The surface this nanobody covers on the bacterial endoribonuclease YbeY is a helix rich in basic side chains, together with neighbouring strands and loops that carry aromatic, aliphatic and acidic residues. Nothing here is measured: every structure and every effect on binding is a computed prediction.

Target sequence: MNTGKFNRVNFEINKLTPDKTSVVFLKKIAENTVKIIKLKGFNEISIAIVCNTRMKNLNRKYRGKNETTDVLAFDYGEIFICLPQAKRQAKKIKHSLKKELAILLIHGILHLAGYNDRTKSGYNKMVKLQEDLCQRTI

Starting nanobody: QVQLQESGGGLVQAGGSLRLSCKASGITFSTYWMTWYRQAPGKERELVALINDKGGTDTVDSVKGRFTISRDNVQNTVYLEMNNLKPEDTAVYYCNAFNLYTGGDYWGQGTQVTVSS

Predicted structure:
Amino acid sequence: MNTGKFNRVNFEINKLTPDKTSVVFLKKIAENTVKIIKLKGFNEISIAIVCNTRMKNLNRKYRGKNETTDVLAFDYGEIFICLPQAKRQAKKIKHSLKKELAILLIHGILHLAGYNDRTKSGYNKMVKLQEDLCQRTI
Amino acid sequence: QVQLQESGGGLVQAGGSLRLSCKASGITFSTYWMTWYRQAPGKERELVALINDKGGTDTVDSVKGRFTISRDNVQNTVYLEMNNLKPEDTAVYYCNAFNLYTGGDYWGQGTQVTVSS
């Protein structure tokens, strides 16, 4: 066990809907993110790439919102990313799907680490950290 | 036919404990996410706790530390251990089974929990 350097987290990435982004790339982003932020309390983190219908169902049933969303994170260490929403956001912001998926994955990990975006201050802090992490890991 | 049958509700004094059970039949239980919801009179149904197919749990803040969800895949049963009960926990508690991959979505008929002050 490497004490004092970083937390060892096993990542499982499941593509429940196909896309061209490398699982190896996404895993590397996740590994670097947890290392940099020194995430604690997780032995495994699961990431699932899902379609609109599956995300809408998750959001409705477990967040009380009858709409799709881009990312959901559950405190036990599971992150769901909506591929179609990521595609729409990537197009709107004018960057690659690969970059958008990395950003959403980072965002999900920050939620597991206890960051929240419900306040303006918390949102701004998360966005700045996401940008820093994206530059350092992509 | 799919059936979810809740039990274990009843009347209890504040500070007391109850254990709810929900027995499932007609599904491959181990592949389902199991959730407890509750609905108080005049309020919308709200999520209380979930346990996914791999045993990961999530609990709403208002009951965190007091309620514990668990599952027994041999008995096809999900449980809600409710401790330190408060009058605001008074509600009908519903069991839900949801399969993320197939979309199967089933509800029990509910069990009443009443907490007297």

Numbering is sequential along each chain and follows no antibody scheme. The starting nanobody serves as the first best design so far.

Bearing L100I, the binder is predicted to hold the target with about unchanged strength. In CDR3, leucine rests against target R54, L58 and F80, and its backbone hydrogen-bonds to R54. Isoleucine keeps all of this except the packing on R54. Nearby, target Y62 gains a contact with binder F98 and loses one with binder T35. Either aliphatic shape seems acceptable, and L100 stays.

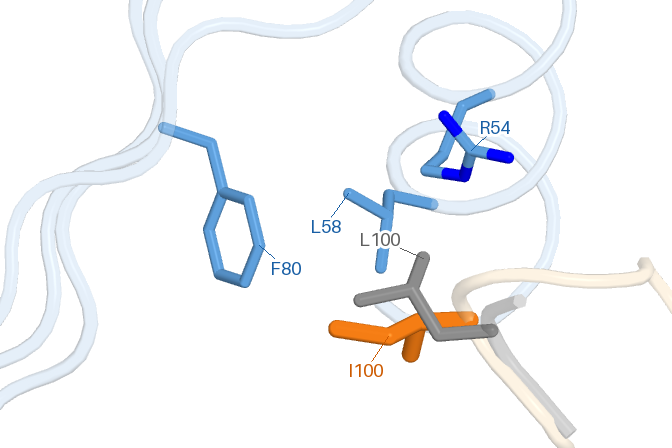
L100I is shown beside target R54, L58 and F80, with the old side chain in gray, the new one in orange and target residues in blue. Here and below, any dashes link polar atoms that lie close in one sampled model; the text counts only contacts that most of the models share.

The next change is D105E, and the computed verdict is destabilizing for binding. The CDR3 aspartate forms a salt bridge with target K61. Glutamate has the same charge and one more methylene, yet this design has no reliably modelled pose. Reach may matter as well as charge, and D105 is kept.

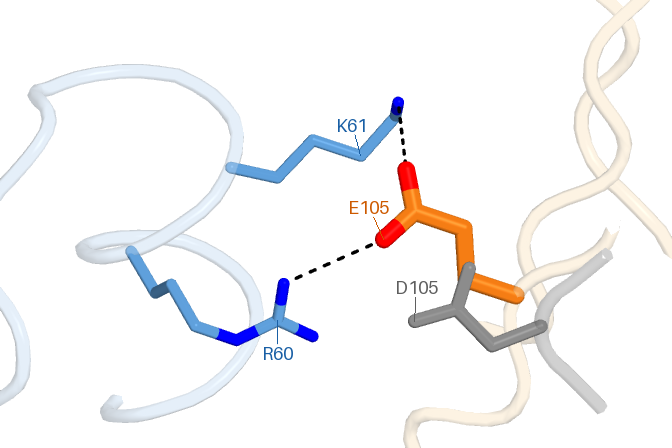
D105E is shown with target R60 and K61.

With T57I, predicted binding goes up. This CDR2 position only grazes target Y76, whether it holds threonine or the more hydrophobic isoleucine, so the contacts do not explain the gain. The design becomes the best so far, and I57 is carried forward.

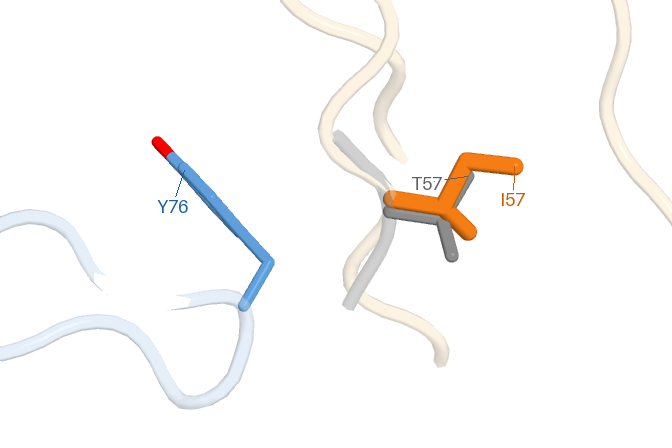
T57I is shown with target Y76.

The design carrying K54G roughly matches the best design so far in predicted binding. The CDR2 lysine makes a salt bridge with target E12, while glycine has no lasting contact with the target. The bridge apparently adds little, perhaps because pairing the charges only just repays the cost of taking them out of water. K54 stays.

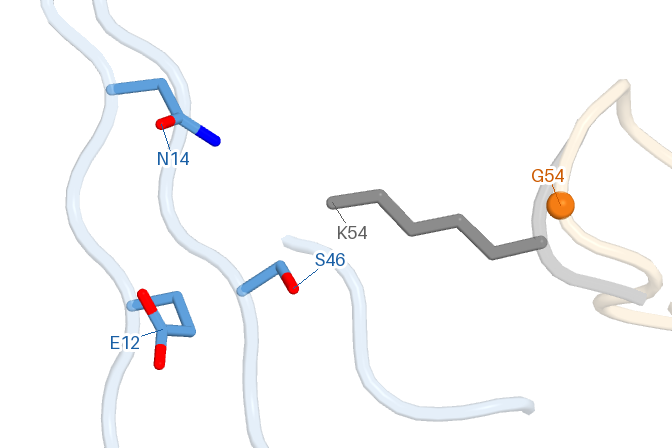
K54G is shown with target E12, N14 and S46.

Consider L50R: relative to the best design so far, modelled affinity is lowered. Arginine still lies against target Y62 and F74, as the CDR2 leucine does, but the surroundings shift. Binder T35 and L47 lose their packing on target Y62, and binder Y37 loses its hydrogen bond to the backbone of target K61. Binder L100, Y101 and G103 gain contacts with target N57, R54 and R60, respectively, which evidently do not compensate. A charged group probably sits poorly among these rings, and the change is dropped.

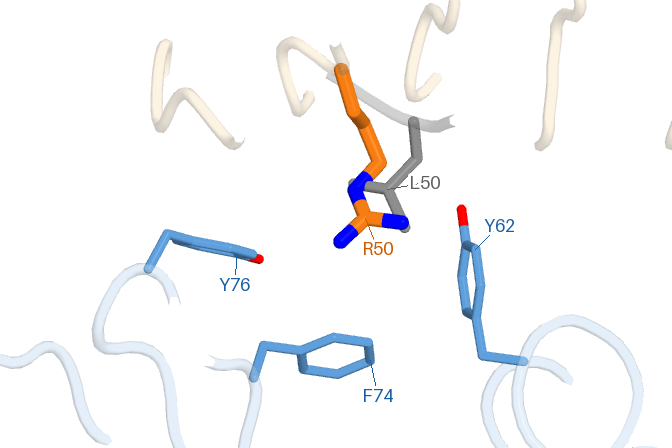
L50R is shown with target Y62, F74 and Y76.

Bearing W33M, the nanobody is expected to bind far less strongly. The CDR1 tryptophan spans target L58, Y62, F74 and F80, touching helix and strands at once. Methionine reaches only Y62. It is hydrophobic too, but a thin, flexible chain seems unable to replace the broad indole ring, so W33 stays.

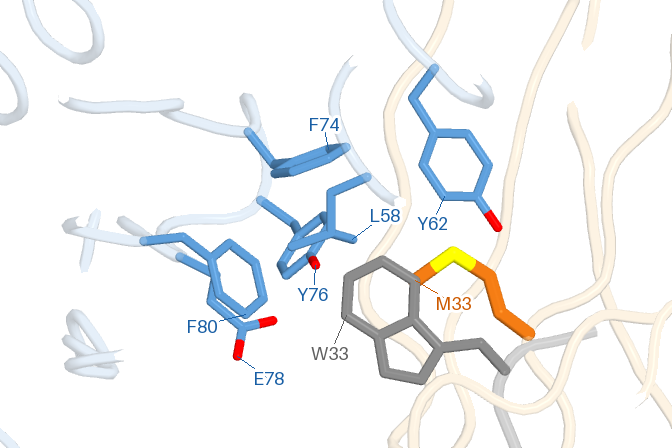
W33M is shown with target L58, Y62, F74, Y76, E78 and F80.

For the CDR3 pair F98Y+Y101R, the computed verdict is destabilizing for binding. Tyrosine at 98 leans on target K61 just as phenylalanine does. Arginine at 101 keeps the backbone hydrogen bond to target R54 but gives up the packing on target L16. That loss is a plausible cause, as is a new positive charge near a basic helix, but neither change is tried alone. Both are dropped.

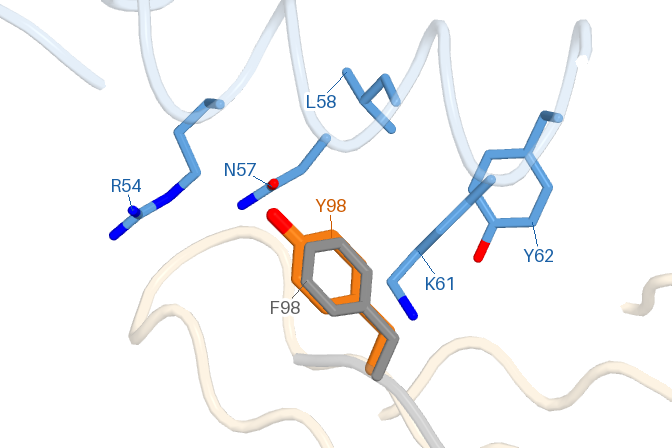
F98Y is shown with target R54, N57, L58, K61 and Y62.

With W33F, predicted binding goes down sharply. Where tryptophan covers target L58, Y62, F74 and F80, the phenylalanine design gives no trustworthy pose from which to read contacts. Taken with W33M, this suggests that neither hydrophobicity nor an aromatic ring is enough, and that the size and shape of tryptophan matter. W33 is retained.

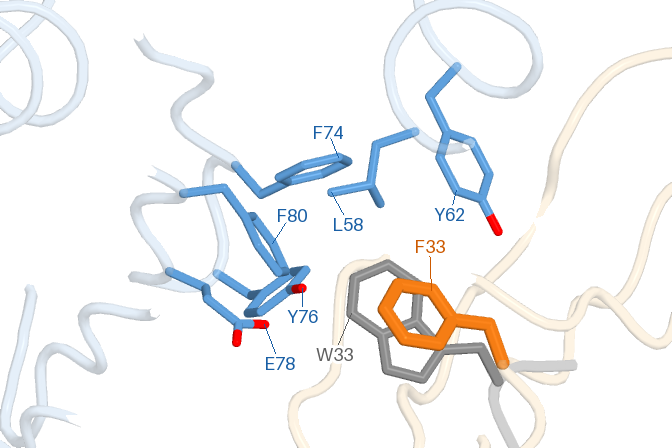
W33F is shown with target L58, Y62, F74, Y76, E78 and F80.

The design carrying F98D falls far short of the best design so far in predicted binding. Phenylalanine lies against target K61. An aspartate could in principle pair with that lysine, but the design cannot be placed on the target with confidence. Lysine has a long hydrocarbon stem beneath its charge, and position 98 may serve to cover that stem. The change is dropped.

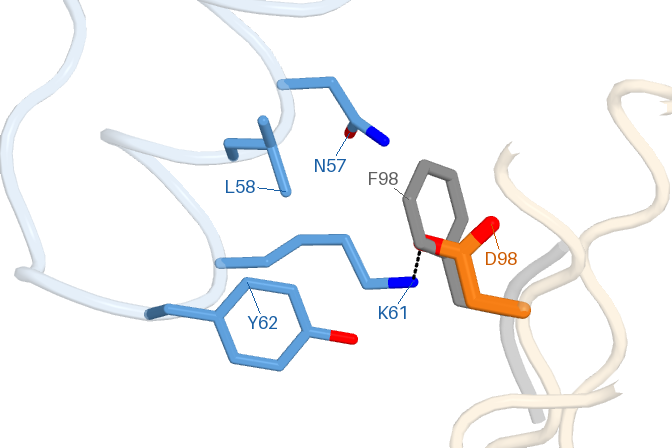
F98D is shown with target N57, L58, K61 and Y62.

Consider D105W: modelled affinity is greatly lowered. Tryptophan cannot make the aspartate's salt bridge to target K61, and the resulting pose is uncertain. Since glutamate also does worse, though less severely, the position appears to favor a side chain that is both short and acidic. D105 stays.

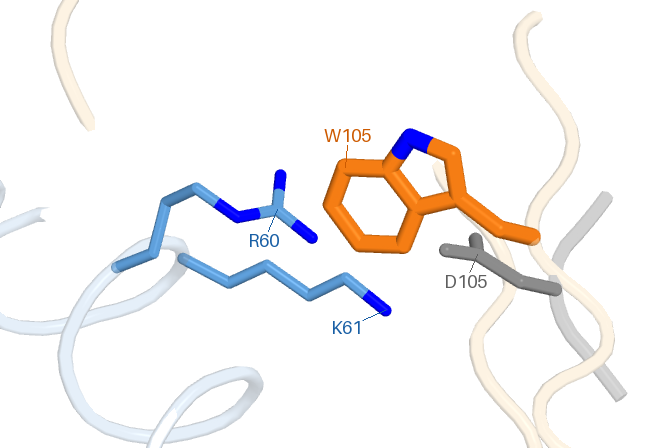
D105W is shown with target R60 and K61.

Bearing F98G, the binder is predicted to hold the target less strongly. The ring's packing on target K61 dwindles to a glancing contact. Binder T35 also loses target Y62, while binder D58 comes to rest against target D75. The setback is smaller than with aspartate, which suggests that removing the ring has one cost and putting a carboxylate there adds another. Glycine is not adopted.

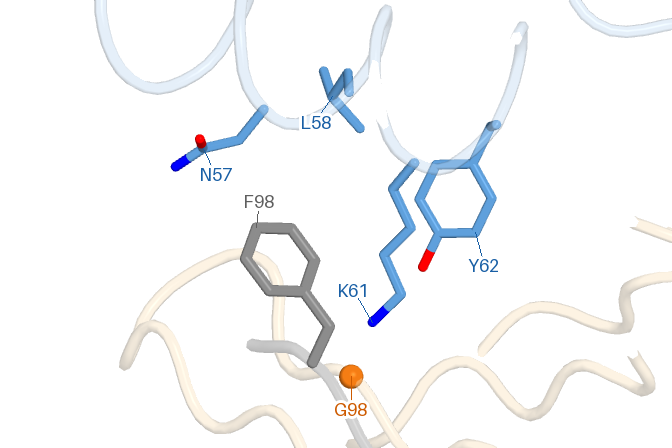
F98G is shown with target N57, L58, K61 and Y62.

For D58V+F98W, the computed verdict is stabilizing for binding. In CDR2, position 58 trades a salt bridge with target R63 for valine's nonpolar contact with target F74 and Y76. In CDR3, tryptophan keeps the contact with target K61 and extends over target N57 and L58. Both changes plausibly bury more surface, but their contributions cannot be separated. They join I57 in the new best design so far.

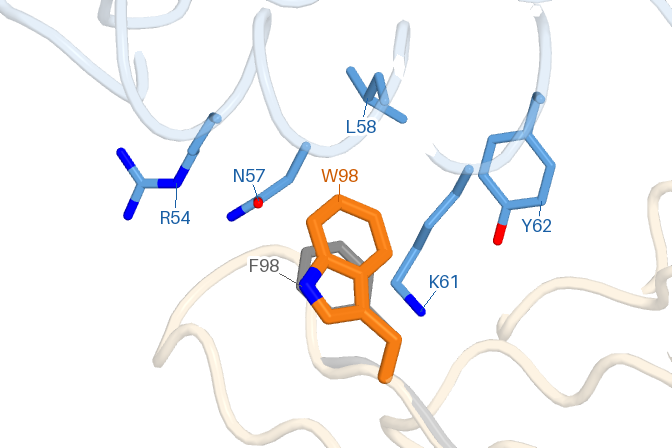
F98W is shown with target R54, N57, L58, K61 and Y62.

With N96V, predicted binding goes down. The CDR3 asparagine hydrogen-bonds to target K61, whereas valine has no polar side-chain group and hardly reaches the lysine. Binder W98 also loses its packing on target N57, and binder L100 on target L16. The lysine's charged tip seems to need a polar partner here, and N96 is kept.

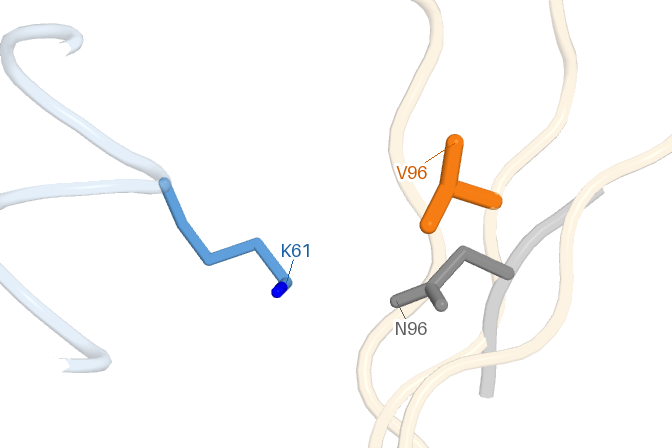
N96V is shown with target K61.

The design carrying W98D underperforms the best design so far in predicted binding by a wide margin. Tryptophan lies across target N57, L58 and K61, and with aspartate no dependable pose emerges. This echoes F98D, now with binder V58 present, and supports the idea that this part of the helix favors cover from a ring. W98 stays.

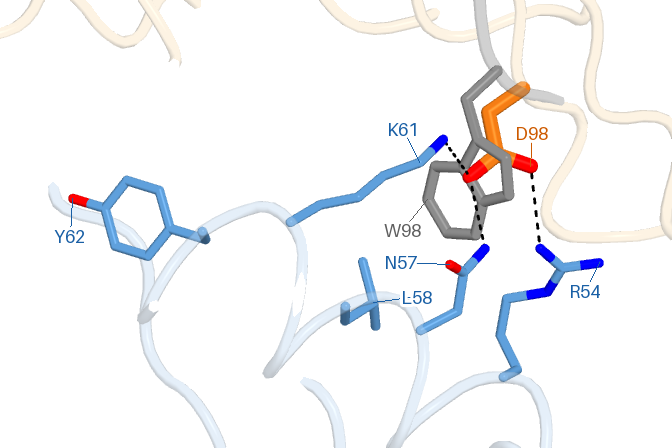
W98D is shown with target R54, N57, L58, K61 and Y62.

Consider L50F: relative to the best design so far, modelled affinity is raised. Phenylalanine keeps leucine's contacts with target Y62 and F74 and adds target Y76. Arginine is also larger than leucine and does worse, so the gain probably comes from fitting a nonpolar ring into an aromatic cluster. F50 is carried forward.

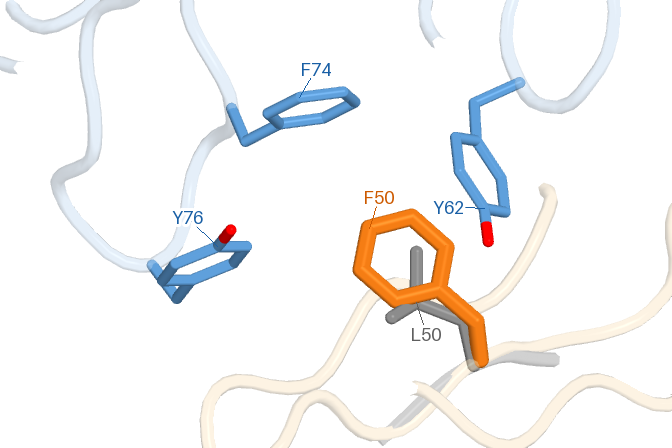
L50F is shown with target Y62, F74 and Y76.

Bearing N96D, the nanobody is expected to bind with about the same strength. The hydrogen bond to target K61 becomes a salt bridge. The extra charge may bring little because binder D105 already pairs with that lysine. Read alongside N96V, this points to a need for a polar partner, charged or not. N96 stays.

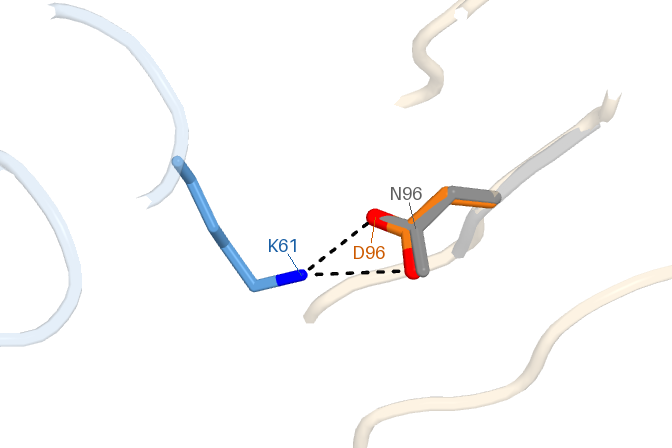
N96D is shown with target K61.

The best design overall carries L50F+T57I+D58V+F98W. It is predicted to bind far better than the starting nanobody, and its interface is modelled with confidence.

Final nanobody: QVQLQESGGGLVQAGGSLRLSCKASGITFSTYWMTWYRQAPGKERELVAFINDKGGIVTVDSVKGRFTISRDNVQNTVYLEMNNLKPEDTAVYYCNAWNLYTGGDYWGQGTQVTVSS

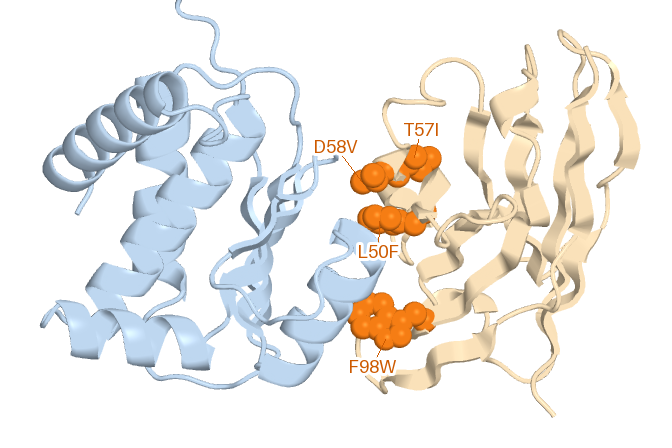
The whole final complex is shown with the target in pale blue, the binder in pale orange and the side chains that differ from the start as orange spheres.

The predictions favor a binder that covers the target's L58, Y62, F74, Y76 and F80 with well-fitted nonpolar side chains. Tryptophan at binder position 33 bridges helix and strand, and phenylalanine at 50 meets the aromatic cluster. Valine at 58 and tryptophan at 98 are favored as a pair, the first beside that cluster and the second along the helix. Position 100 accepts leucine or isoleucine, and its backbone, like that of binder Y101, hydrogen-bonds to target R54. Isoleucine is preferred to threonine at 57, for no reason evident in the contacts.

Around target K61, the predictions favor a large ring at binder position 98, asparagine or aspartate at 96, and aspartate at 105. The salt bridge from binder K54 to target E12, by contrast, appears dispensable. The changes to avoid, on these predictions, are shrinking W33, putting arginine at 50, replacing the ring at 98 with glycine or especially aspartate, making 96 nonpolar, lengthening or enlarging D105, and combining F98Y with Y101R.